Reshaping a helical minibinder against a Lactobacillus Panacea domain protein

The target, a Panacea domain-containing protein from Lactobacillus, has the sequence: MDKGFDVFRVSNFVIDTAKENNVELTNLKLQKILFFLQGFYLHKYKKRLINGEFAKWQYGPIEREVYDCFKSNGSSPIHDEAFDFSLDTLTIIPIPPISAADVGRDIFPKLKSELLKLLEIPTWRLIELTHNDPSWSNYQDEIKNYSAADYTNQEIESCYINNLEANITFHTKNPYICNNANTGIFLCF

The starting design, a 67-residue minibinder, has the sequence: MISKPFSAFELFEQLMPLVPRVKRGEDTEEPLSELEELIRSTDISEEDRDFLLELANELLAEVRARR

This is the structural model for those sequences.
Amino acid sequence: MDKGFDVFRVSNFVIDTAKENNVELTNLKLQKILFFLQGFYLHKYKKRLINGEFAKWQYGPIEREVYDCFKSNGSSPIHDEAFDFSLDTLTIIPIPPISAADVGRDIFPKLKSELLKLLEIPTWRLIELTHNDPSWSNYQDEIKNYSAADYTNQEIESCYINNLEANITFHTKNPYICNNANTGIFLCF
Amino acid sequence: MISKPFSAFELFEQLMPLVPRVKRGEDTEEPLSELEELIRSTDISEEDRDFLLELANELLAEVRARR
């Protein structure tokens, strides 16, 4: 299976899209979006979008490199892309977001459409979805002890299917029906 | 700041049960505001405080928007 793209290239795609749509994006929300985008891509294209691993944390799935990059933001919205820095030349090195050229012209609009849906989901809801999934809830003791293994590709894909894909598939033609999240039906916002 | 009996894990475990009540449309402003104050006063890391406050404030905004 392909490794996927550099995680900062995907993060910058998320950051740029949030900015273009006037959606506030925090470090915590970015982590959940990256996780679910990975699950979407594994499900739909049987490929990794992101070359990176997701840890099981108290606040849900987290990619450590991206987390550390934006840690100084605390809970403040992210306004600027990640970048690299050359000590040899003392210059900023841009990290280009992934594009249609990277993923393909047919895939990129679908990836962006999924990202726009995820951006509309509040952070507490994204965290609730991951916490209720067996891939997190079965490891609570290990998570509290900082000893849990990272999410597997199967766990990432299954979490997406169980909580986002399955709910979309079972929605009725009545978009105003709101049900308890425990039924597996995605609640109306 | 005086040490309290709650860890960040325990504060999160107090926050998450309020989520189903918010989803049902219950007016949970009072318990959310009390938890927000507790998060601010409890001896926990700045990192944990930032994340717990982000979540509590997001839920409070949801409740207030429905009034």

The site combines the target's helical residues L28, Y67, T123, W124, I127, E128, H131 and K144 with loop residues including T26, Q58 and Y59. The binder meets it with its first and third helices. All structures and effects on binding described here are computed predictions, not measurements. Each round mutates the working design, the best one so far, and is compared with it.

Round 1 pairs A to L at position 8 with L to Q at position 55, and is predicted to be severely damaging. Originally, the binder's A8 hydrogen-bonds through its backbone to target Q58, while L55 lies against target L28, T123, W124 and I127. The variant cannot be placed reliably. A polar amide may suit that greasy patch badly, but either mutation could be responsible.

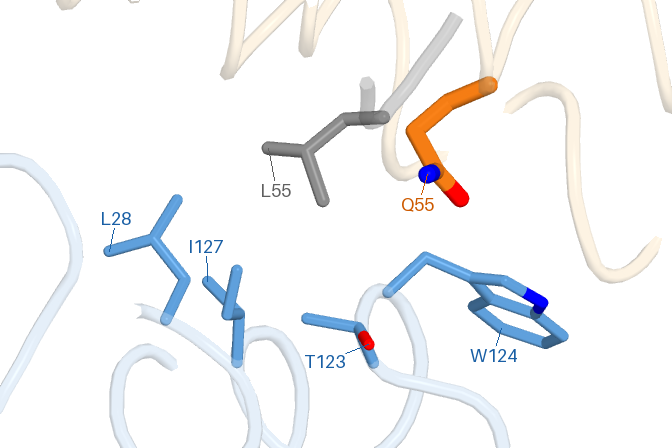
L to Q at position 55 near target L28, T123, W124 and I127, with the old side chain gray, the new one orange and the target's residues blue. Dashes in these pictures mark polar contacts in a single prediction; the text goes by what most predictions agree on, which may be fewer bonds.

In round 2, F to E at position 9 gives a poorer predicted binder. The phenylalanine rests against target Q58 and K144. Glutamate forms a salt bridge with K144 but leaves Q58, and the neighbouring A8 loses its hydrogen bond. An exposed charge pair apparently cannot replace the ring's packing.

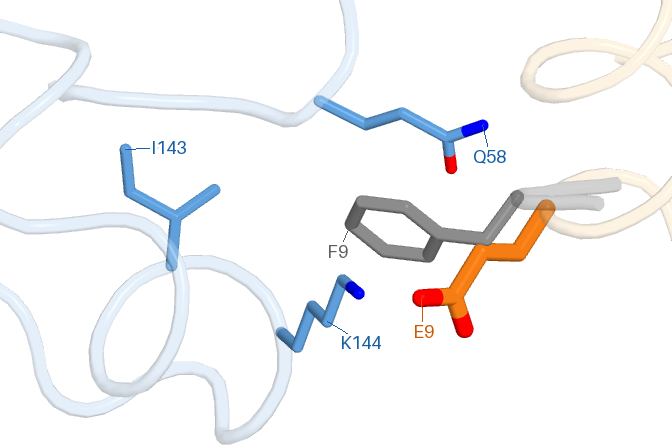
F to E at position 9, with target Q58, I143 and K144.

Round 3, E to S at position 13 with E to Y at position 58, is expected to reduce affinity sharply. The binder's E13 only grazes target K144, but its E58 sits against target P122, T123 and W124 and hydrogen-bonds to the backbone of the latter two. No dependable binding mode emerges. Losing that carboxylate is a plausible cause, though it is not tested alone.

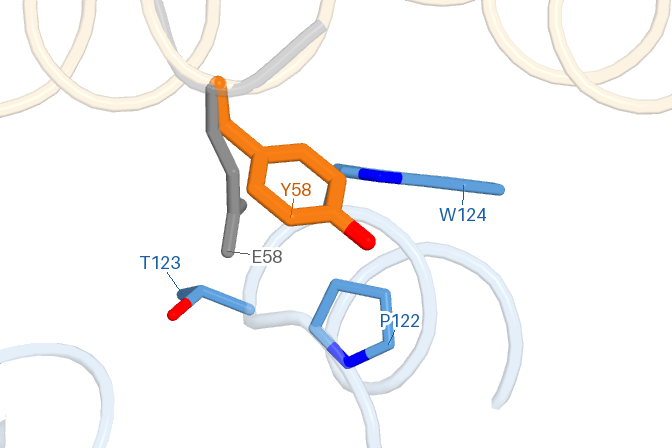
E to Y at position 58, overlaid on the earlier design's pose, with target P122, T123 and W124.

Round 4 combines E to Y at position 47 with L to I at position 59, and is predicted to be very harmful. The glutamate touches and hydrogen-bonds to target Y67, which the new tyrosine hardly reaches. Isoleucine keeps the leucine's contact with target W124, although its branched shape is less favorable in a helix. Their separate effects are unknown.

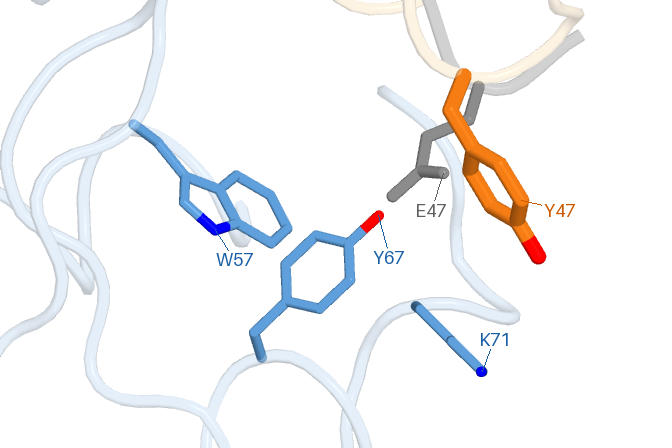
E to Y at position 47, with target W57, Y67 and K71.

In round 5, F to L at position 9 and E to F at position 47 are together predicted to impair binding greatly. The new ring at 47 gives up the hydrogen bond but touches target W57, Y59 and Y67. Leucine keeps target K144 and loses Q58, and the binder's A8, F12 and M16 each shed a contact. Loosening of the first helix may outweigh the added aromatic packing.

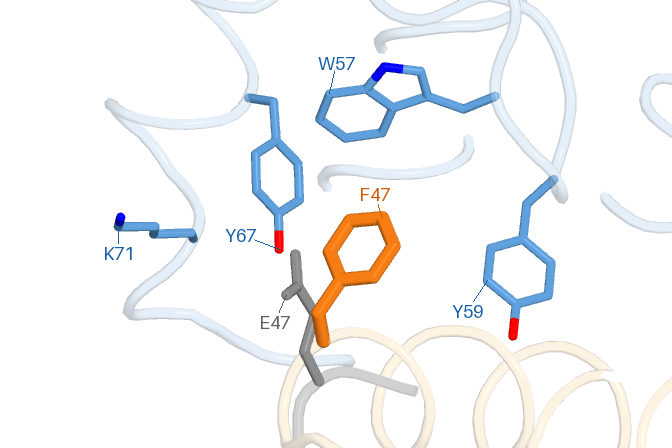
E to F at position 47, with target W57, Y59, Y67 and K71.

Round 6, D to W at position 50 with E to A at position 54, yields a much poorer predicted binder. The binder's D50 just brushes target G74 and S75, whereas E54 hydrogen-bonds to target T26 and touches L28 and S75. The variant's placement is uncertain. Crowding by tryptophan, the missing hydrogen bond, or both could explain this.

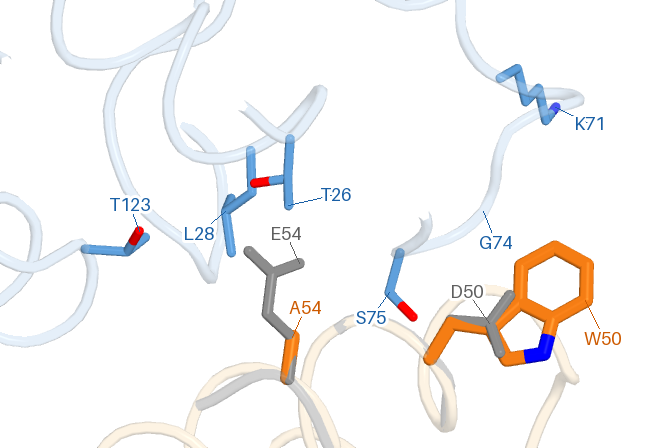
E to A at position 54 and D to W at position 50, overlaid on the earlier design's pose, with target T26, L28, G74 and S75.

Round 7 introduces V to A at position 19 and E to G at position 47, and is predicted to be advantageous. Alanine retains the valine's contact with target W124 but not with E128, which the binder's M16 also releases. Glycine abandons target Y67. These losses do not explain the gain, and neither mutation can be credited alone. Both enter the working design.

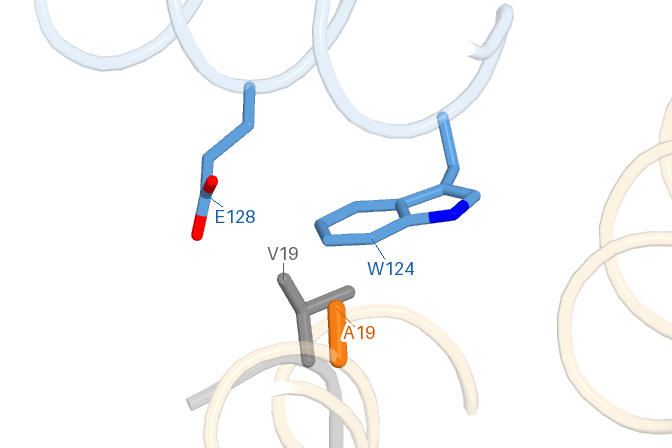
V to A at position 19, with target W124 and E128.

In round 8, M to W at position 16 is expected to enhance affinity. Methionine by now only skims target W124, I127 and E128, whereas tryptophan lies against all three, though the binder's L55 loses touch with target T123. The broad indole probably covers a surface that the slender methionine leaves underfilled. This mutation is carried forward.

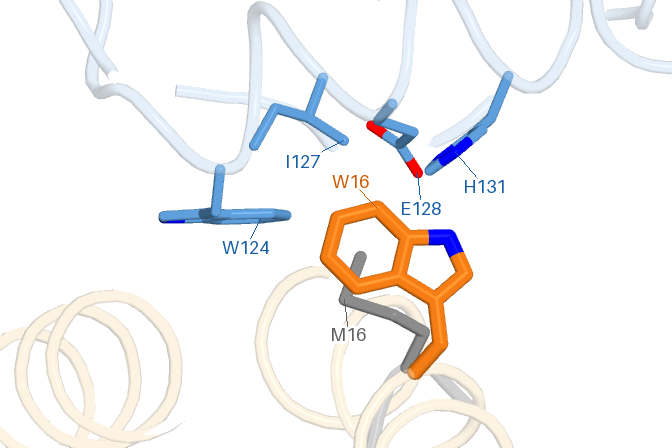
M to W at position 16, with target W124, I127, E128 and H131.

Round 9, F to Y at position 51, is predicted to be highly damaging. Tyrosine preserves the phenylalanine's contacts with target L28, Y59 and Y67 and adds W57. Its hydroxyl, however, gains no hydrogen bond to the target, so the likely cost is burying a polar group in a hydrophobic pocket.

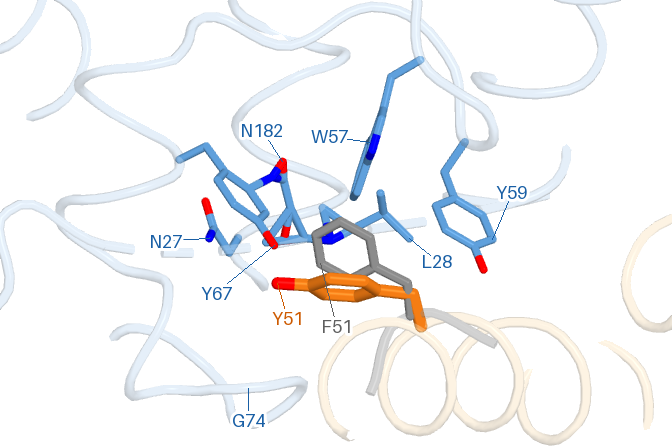
F to Y at position 51, with target L28, W57, Y59 and Y67.

In round 10, R to K at position 67 is predicted to be harmless. Both residues are positively charged, and neither makes lasting contact with the target from the binder's C-terminal end. With nothing gained, the working design keeps arginine.

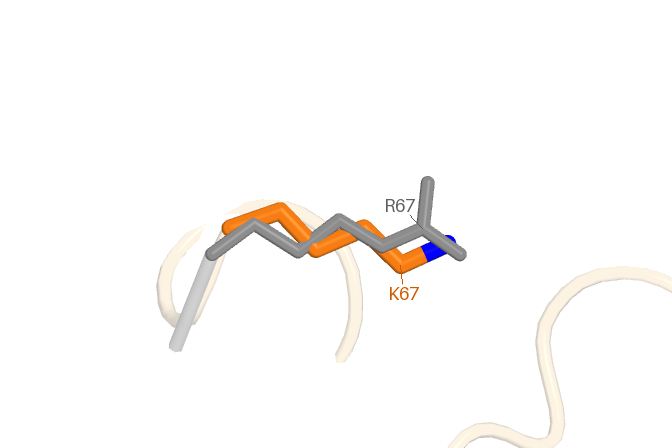
R to K at position 67, with no target residue near enough to draw.

Round 11 changes F to D at position 9 and is expected to reduce affinity substantially. In the working design this ring spans target Q58, I143, K144 and Y146, while aspartate scarcely reaches Q58 and K144. As with glutamate, an acid seems unable to substitute for a broad nonpolar surface, even beside a lysine.

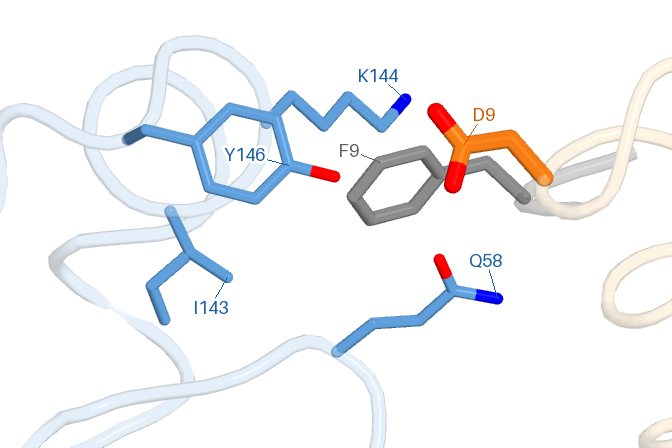
F to D at position 9, with target Q58, I143, K144 and Y146.

With E to H at position 54, round 12 produces a far poorer predicted binder. Histidine keeps the glutamate's hydrogen bond to target T26 and its packing on T26 and L28, and adds a hydrogen bond to T123. The contacts do not account for the result, although the glutamate's charge or flexibility may matter.

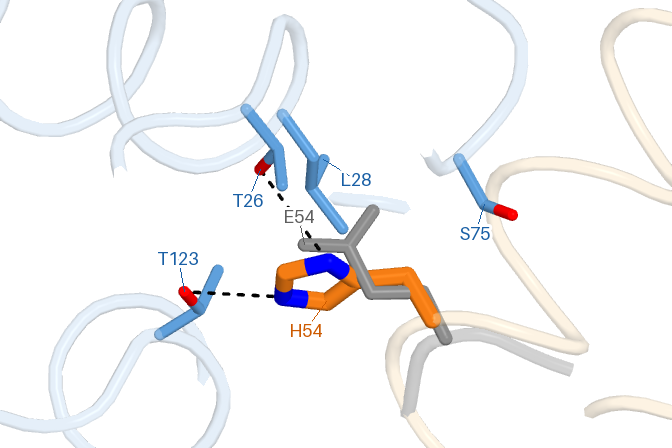
E to H at position 54, with target T26, L28, S75 and T123.

Round 13 joins F to Y at position 51 with R to K at position 67, and is predicted to impair binding. Tyrosine touches the same target L28, Y59 and Y67 as phenylalanine, lysine stays off the interface, and the binder's F9 loses target Y146. Given how each mutation fares alone, tyrosine is the probable cause.

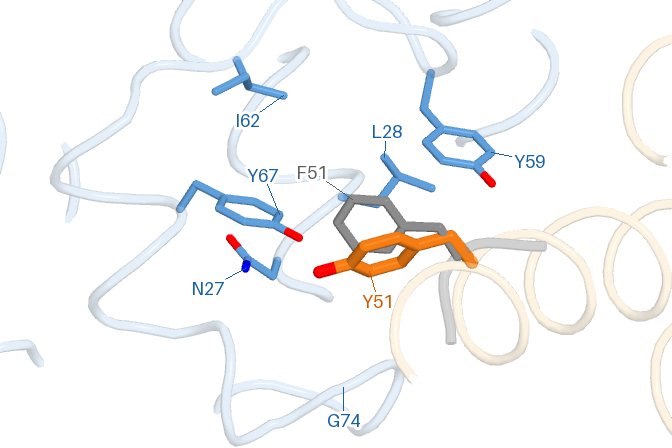
F to Y at position 51, with target L28, Y59, I62 and Y67.

In round 14, R to E at position 40 with F to Y at position 51 is predicted to be very harmful. Position 40, on the binder's second helix, has no stable target contact with either charge. Tyrosine again adds target W57 to the ring's usual partners, and its hydroxyl may suffice to explain the loss.

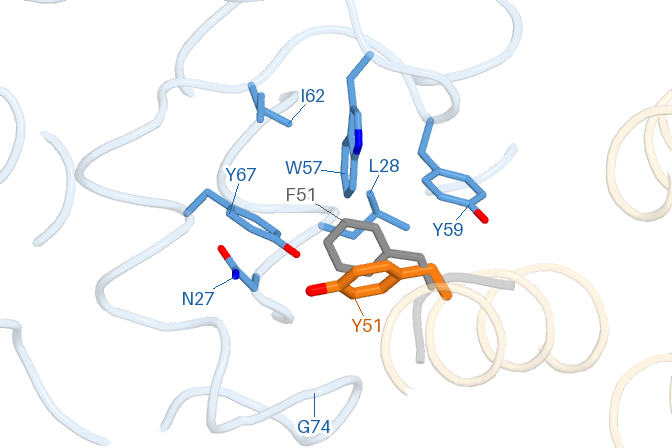
F to Y at position 51, with target L28, W57, Y59 and Y67.

Round 15, F to Y at position 51 with L to I at position 55, is expected to reduce affinity. Tyrosine once more reaches target W57. Isoleucine keeps the leucine's contacts with target L28 and I127 but loses W124, and the binder's F9 leaves target I143. Since tyrosine alone fares even worse, the decline cannot be pinned on isoleucine.

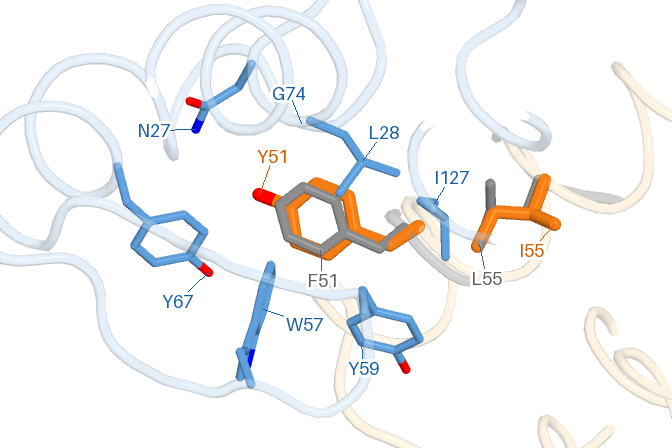
F to Y at position 51 and L to I at position 55, with target L28, W57, Y59, Y67 and I127.

The best design overall is that of round 8, a far better predicted binder than the start, with a confidently modelled interface. It carries M to W at position 16, V to A at position 19 and E to G at position 47, and its sequence is: MISKPFSAFELFEQLWPLAPRVKRGEDTEEPLSELEELIRSTDISEGDRDFLLELANELLAEVRARR

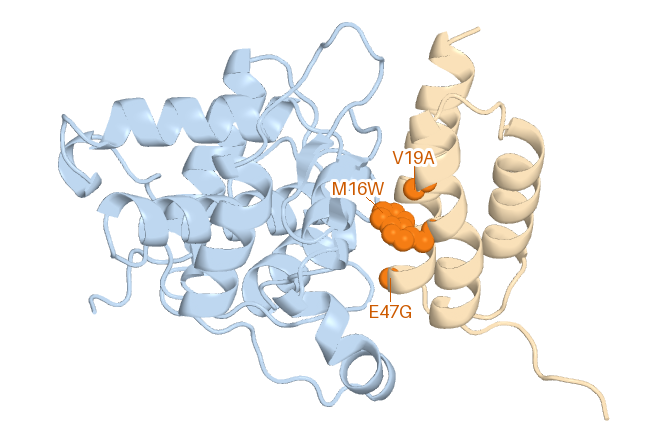
The whole final complex, with the target pale blue, the binder pale orange and the side chains that differ from the start as orange spheres.

Against this target, the predictions favor a hydrophobic, aromatic-rich binder face edged by polar contacts. On the first helix, they favor phenylalanine at position 9 against target Q58, I143, K144 and Y146, and tryptophan at 16 over target W124, I127 and E128. On the third, they favor phenylalanine at 51 among target L28, Y59 and Y67, and glutamate at 54 beside target T26. The binder's L55 and L59 pack against target W124 and its E58 bonds to the backbone there, though these three are changed only in combination. Its F12, E13, K23, D48 and L52 complete the modelled interface, and small residues at 19 and 47 are favored as a pair. The predictions argue against acids at 9, tyrosine at 51 and histidine at 54, and, less certainly, against aromatics at 47.